# Design review: a minibinder for a YozE SAM-like domain

The target was the YozE SAM-like domain-containing protein from an Anaerolineales bacterium.

Target sequence: MKFKEWLLKQKERKDSVGTLARALADVDPRKFGRDSRRRKPDEHRRWARIVTRYGTMAHVQAFNQAWREFSKTQASREKTA

Starting binder sequence: QQQQFQHLSARERRIMKAILMRRMMMLRMRMMEVIRAGGGSEESMEEIEEIDDMGYEVLLMLYELQ

All structures and effects described here were computed, and none was confirmed by experiment.

## Step 1: L59M

L59M was expected to weaken binding relative to the template (the best design so far, here the starting binder). On the binder's second helix, L59 had rested against target A48, T52 and F63. Methionine traded A48 for V60, and binder D52 lost its salt bridge to target R49. Branched leucine probably fitted this largely nonpolar patch better than a flexible chain did.

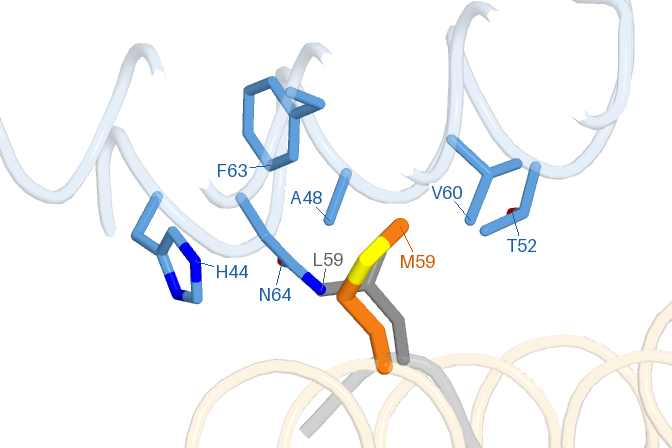
L59M near target A48, T52, V60 and F63, with the old side chain gray, the new one orange and target residues blue. Only one of the repeated predictions is pictured each time, with dashes for its possible hydrogen bonds; the description keeps to bonds found in a majority of the models.

## Step 2: L59K

Predicted engagement of the target by the L59K variant waned sharply, and the binder could not be placed reliably. Burying a charge against target A48 and F63 was the likely cost.

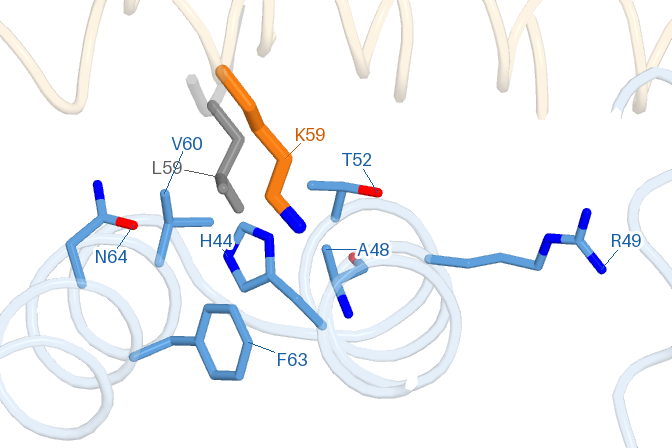
L59K, laid onto the template's pose, near target A48, T52 and F63.

## Step 3: K17M

The K17M change was predicted to be about neutral for binding. Lysine and methionine alike only grazed target Q61 from the binder's first helix.

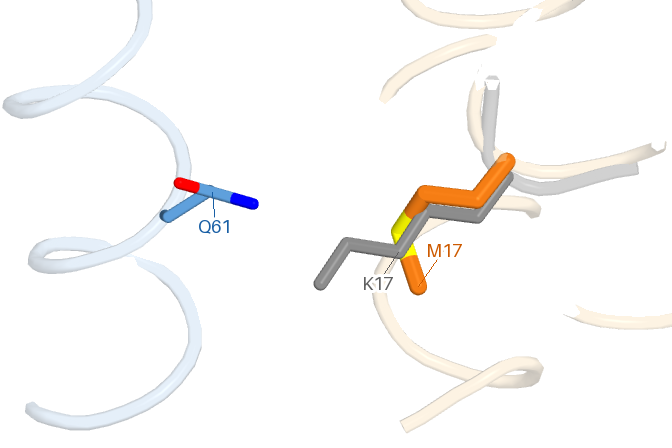
K17M beside target Q61.

## Step 4: K17Q, M24W and L59F

K17Q, M24W and L59F together were expected to weaken binding greatly, and gave no dependable model of the complex. Binder M24 had lain against target T52 and M57. Larger rings there and at 59 may have crowded the interface, but the effects could not be separated.

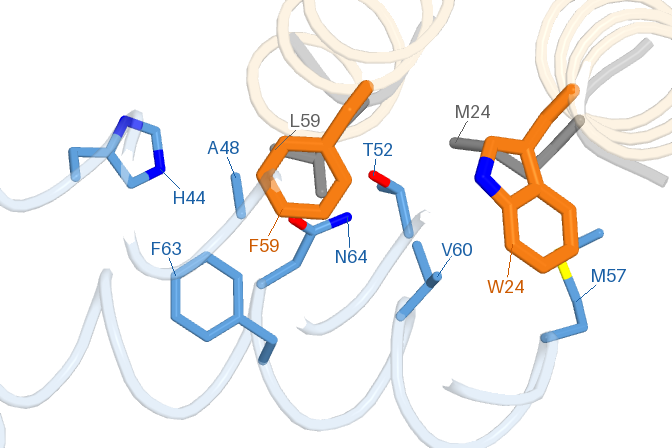
L59F and M24W near target A48, T52, M57 and F63.

## Step 5: M24A, E50Q and L59F

With M24A, E50Q and L59F, modelled engagement fell steeply, and the binder's placement was again uncertain. Alanine shortened a packing side chain, while binder E50 had made no lasting target contact. L59F, shared with step 4, was a suspect, though not yet isolated.

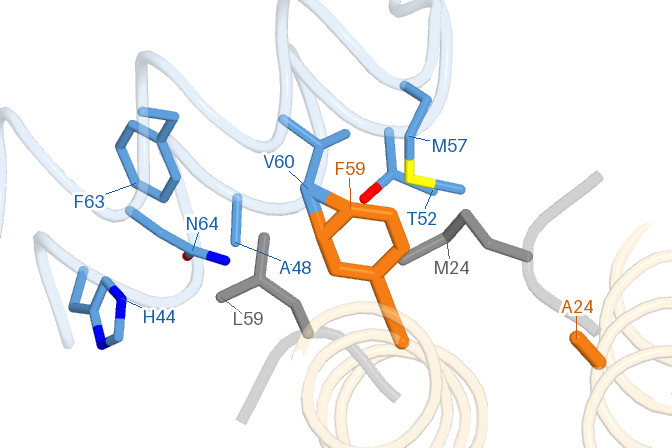
L59F and M24A near target A48, T52, M57 and F63.

## Step 6: M31H

The M31H change helped predicted binding and entered the template. On the first helix, methionine had touched target R53; histidine kept that contact and also reached Y54. A flat, polar ring plausibly suited these arginine and tyrosine neighbours. Elsewhere, binder E49 gained a salt bridge to target R34, while binder D52 lost its bridge to R49.

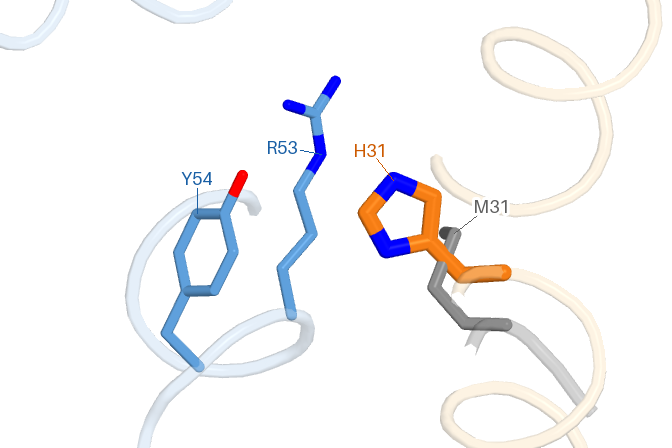
M31H beside target R53 and Y54.

## Step 7: M45K, E46R and Y63D

M45K, E46R and Y63D were together expected to improve binding, and all were carried forward. Near the end of the second helix, Y63 had leaned on target N64 and R68, with a backbone hydrogen bond to R68. Aspartate stayed against N64 and formed a salt bridge with R68. Binder R28 also gained a hydrogen bond to the backbone of target V51.

Positions 45 and 46 hardly touched the target before or after. The new charge pair was thus a plausible source of the gain, but Y63D was not tested alone.

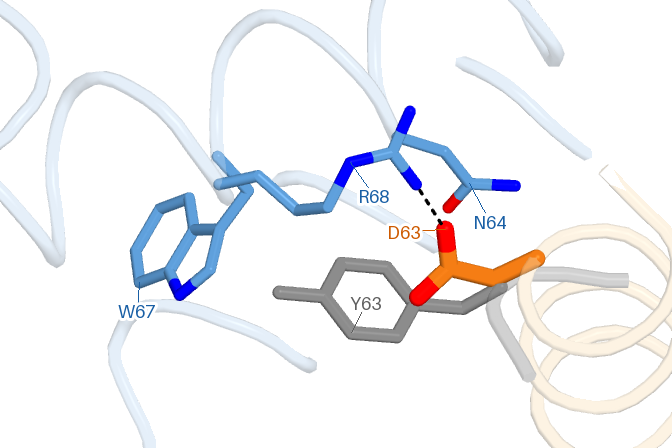
Y63D near target N64, W67 and R68.

## Step 8: L59F

Computed engagement by the L59F variant dropped sharply, leaving no trustworthy binding geometry. The template's leucine had nestled among target A48, T52, V60, F63 and N64, a site apparently too tight for a rigid ring. This change alone could have accounted for steps 4 and 5.

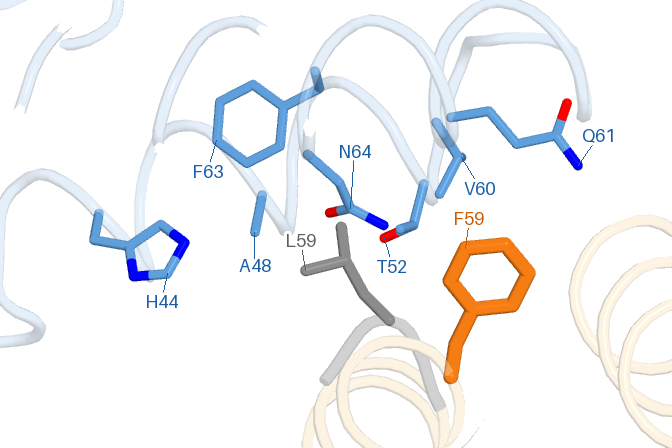
L59F among target A48, T52, V60, F63 and N64.

## Step 9: D63E

The D63E change hurt predicted binding badly. Glutamate kept the contact with target N64 and the salt bridge to R68, and binder D52 regained its bridge to R49. However, binder L59 lost its backbone hydrogen bond to N64, and binder R28 and H31 lost packing against R53 and Y54, respectively. The longer acid may have shifted the whole binder.

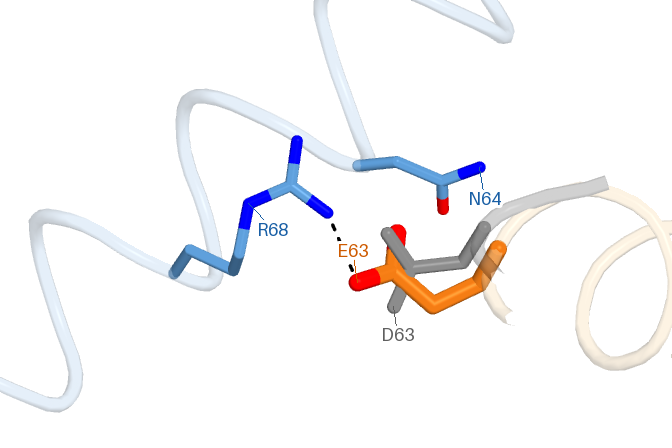
D63E beside target N64 and R68.

## Step 10: D53Y

D53Y was expected to weaken binding substantially. From the second helix, aspartate had formed salt bridges with target R39 and R45, whereas tyrosine found no stable partner. Binder M21 picked up target Q61, and binder R28 lost packing on R53. Removing an acid from this basic region probably drove the loss.

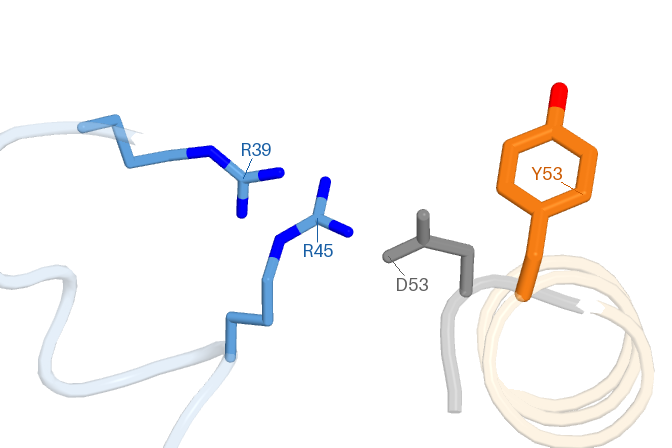
D53Y near target R39 and R45.

## Step 11: R28L

Predicted engagement by the R28L variant intensified, and it became the template. Arginine, on the first helix, had hydrogen-bonded to the backbone of target V51, T52 and G55 and lain against R53. Leucine instead packed against T52, T56, M57 and V60.

Binder M24 now reached target V60, binder I35 met R53, and binder H31 hydrogen-bonded to the T52 backbone. Nonpolar burial apparently outweighed the lost arginine bonds and the loss of the binder-to-target pairs H31–Y54, D53–R39 and L59–T52.

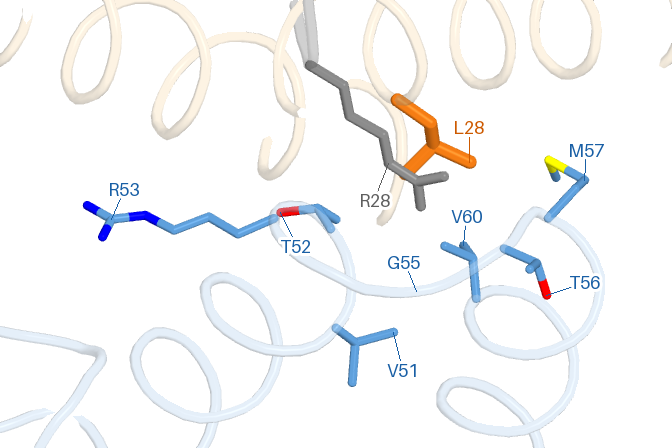
R28L near target T52, G55, T56, M57 and V60.

## Step 12: H31R

The H31R change greatly hurt modelled binding. Arginine gave up histidine's hydrogen bond to target T52 and brought a positive charge close to target R53, which probably repelled it. Nearby packing also thinned: binder M24 lost V60, and binder L28 lost T56 and M57.

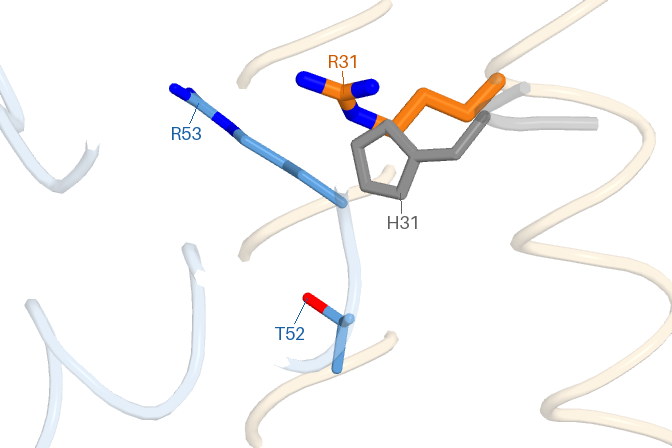
H31R beside target T52 and R53.

## Step 13: I35F, L62F and D63E

I35F, L62F and D63E together were expected to weaken binding severely. Binder F35 kept target Y54 but lost R53, while binder F62 added packing on M57 and Q61 where leucine had made little contact. Binder E63 exchanged its bonds to R68 for a hydrogen bond to H44, and binder L59 lost V60 and N64. Step 9 made D63E a likely contributor, leaving the phenylalanines' effects unresolved.

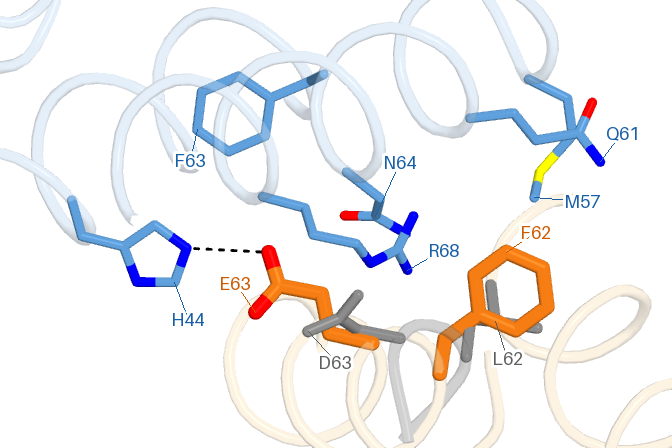
D63E and L62F near target H44, M57, Q61, N64 and R68.

## Step 14: M21F, H31M and D63S

Predicted engagement by the variant with M21F, H31M and D63S waned steeply. Binder F21 touched target Q61 instead of M57, binder M31 lacked the hydrogen bond to T52, and binder S63 kept a backbone bond to R68 but no salt bridge. Packing by binder M24, M25 and L28 also diminished. No single change could be blamed.

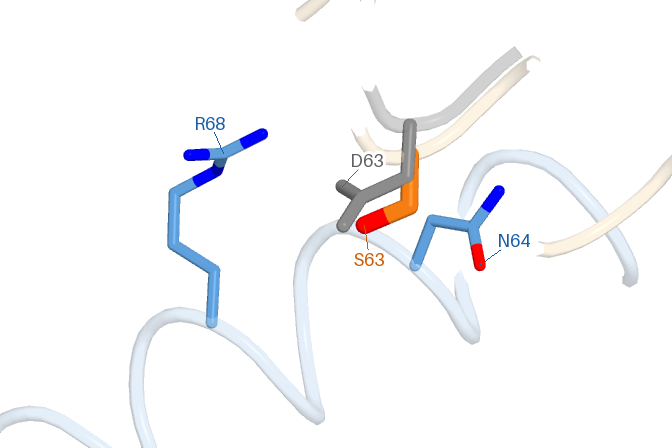
D63S beside target N64 and R68.

## Step 15: L28M, L60F and Q66L

The combination of L28M, L60F and Q66L hurt computed binding considerably. Binder M28 kept leucine's partners, but binder H31 lost its hydrogen bond to target T52 and binder I35 lost R53. Binder F60 lost a faint contact with H44, and L66, at the binder's tail, no longer met R68. The contacts did not clearly explain so large a drop.

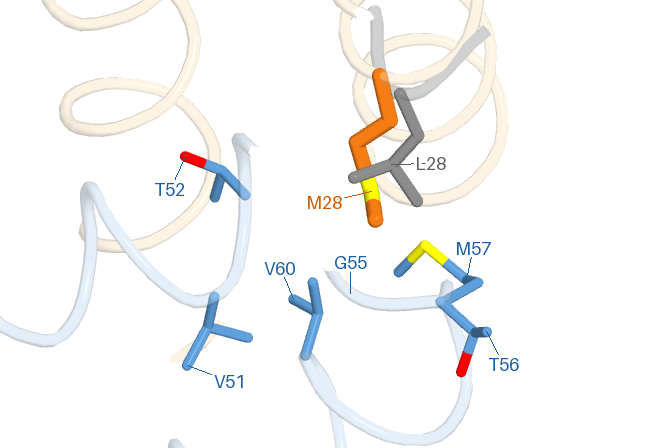
L28M near target T52, T56, M57 and V60.

## Step 16: K17M

K17M was expected to leave binding roughly as it was, and was not kept. Neither side chain held a lasting target contact, and binder I35 lost its contact with target Y54 at little apparent cost.

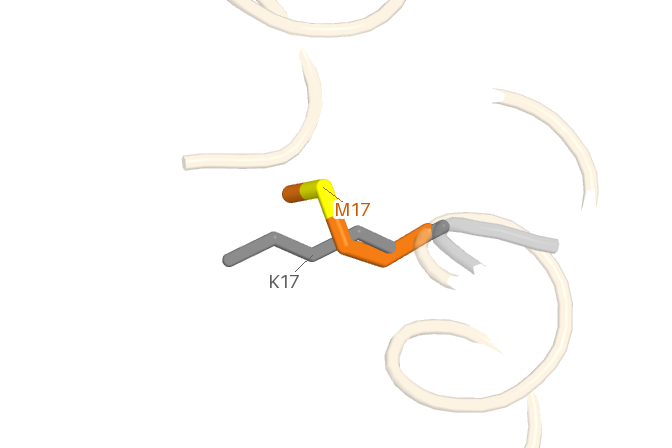
K17M, with no target residue close enough to be drawn.

## The resulting design

The best design came from step 11 and carried R28L, M31H, M45K, E46R and Y63D. Its interface was modelled with confidence, and its predicted binding was far better than the starting binder's.

Final binder sequence: QQQQFQHLSARERRIMKAILMRRMMMLLMRHMEVIRAGGGSEESKREIEEIDDMGYEVLLMLDELQ

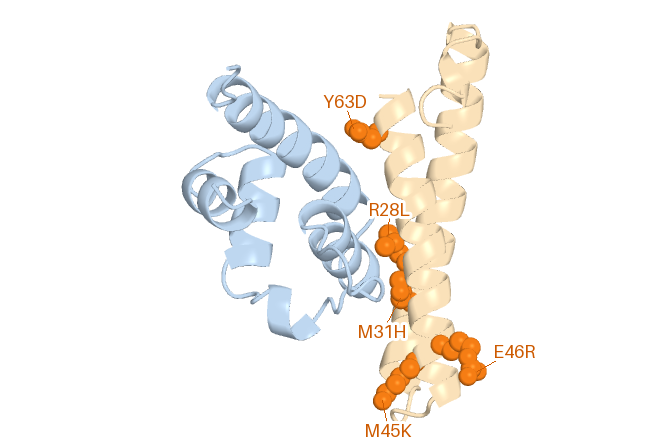
The final complex, with the target pale blue, the binder pale orange and side chains that differ from the start as orange spheres.

## What this target wants from a binder

The predictions favored a nonpolar centre built on binder L28 and L59, covering target A48, T52, M57, V60 and F63. Binder M21, M24 and M25 supported it at M57, though none was varied alone. At 28, leucine outperformed arginine; at 59, methionine was worse, and lysine and phenylalanine were far worse.

Around that centre, the predictions favored acids facing the target's arginines: binder D53 at R45 and binder D63 at R68. Histidine was preferred at binder 31, beside target T52 and R53. Binder D52 paired with R49 and R53, and binder Y56 met H44, R45 and A48, but neither was varied. Binder position 17 mattered little.

The changes to avoid, by these predictions, were charge or aromatic bulk at binder 59, positive charge at 31, loss of the acid at 53, and lengthening the acid at 63, even when its salt bridge survived.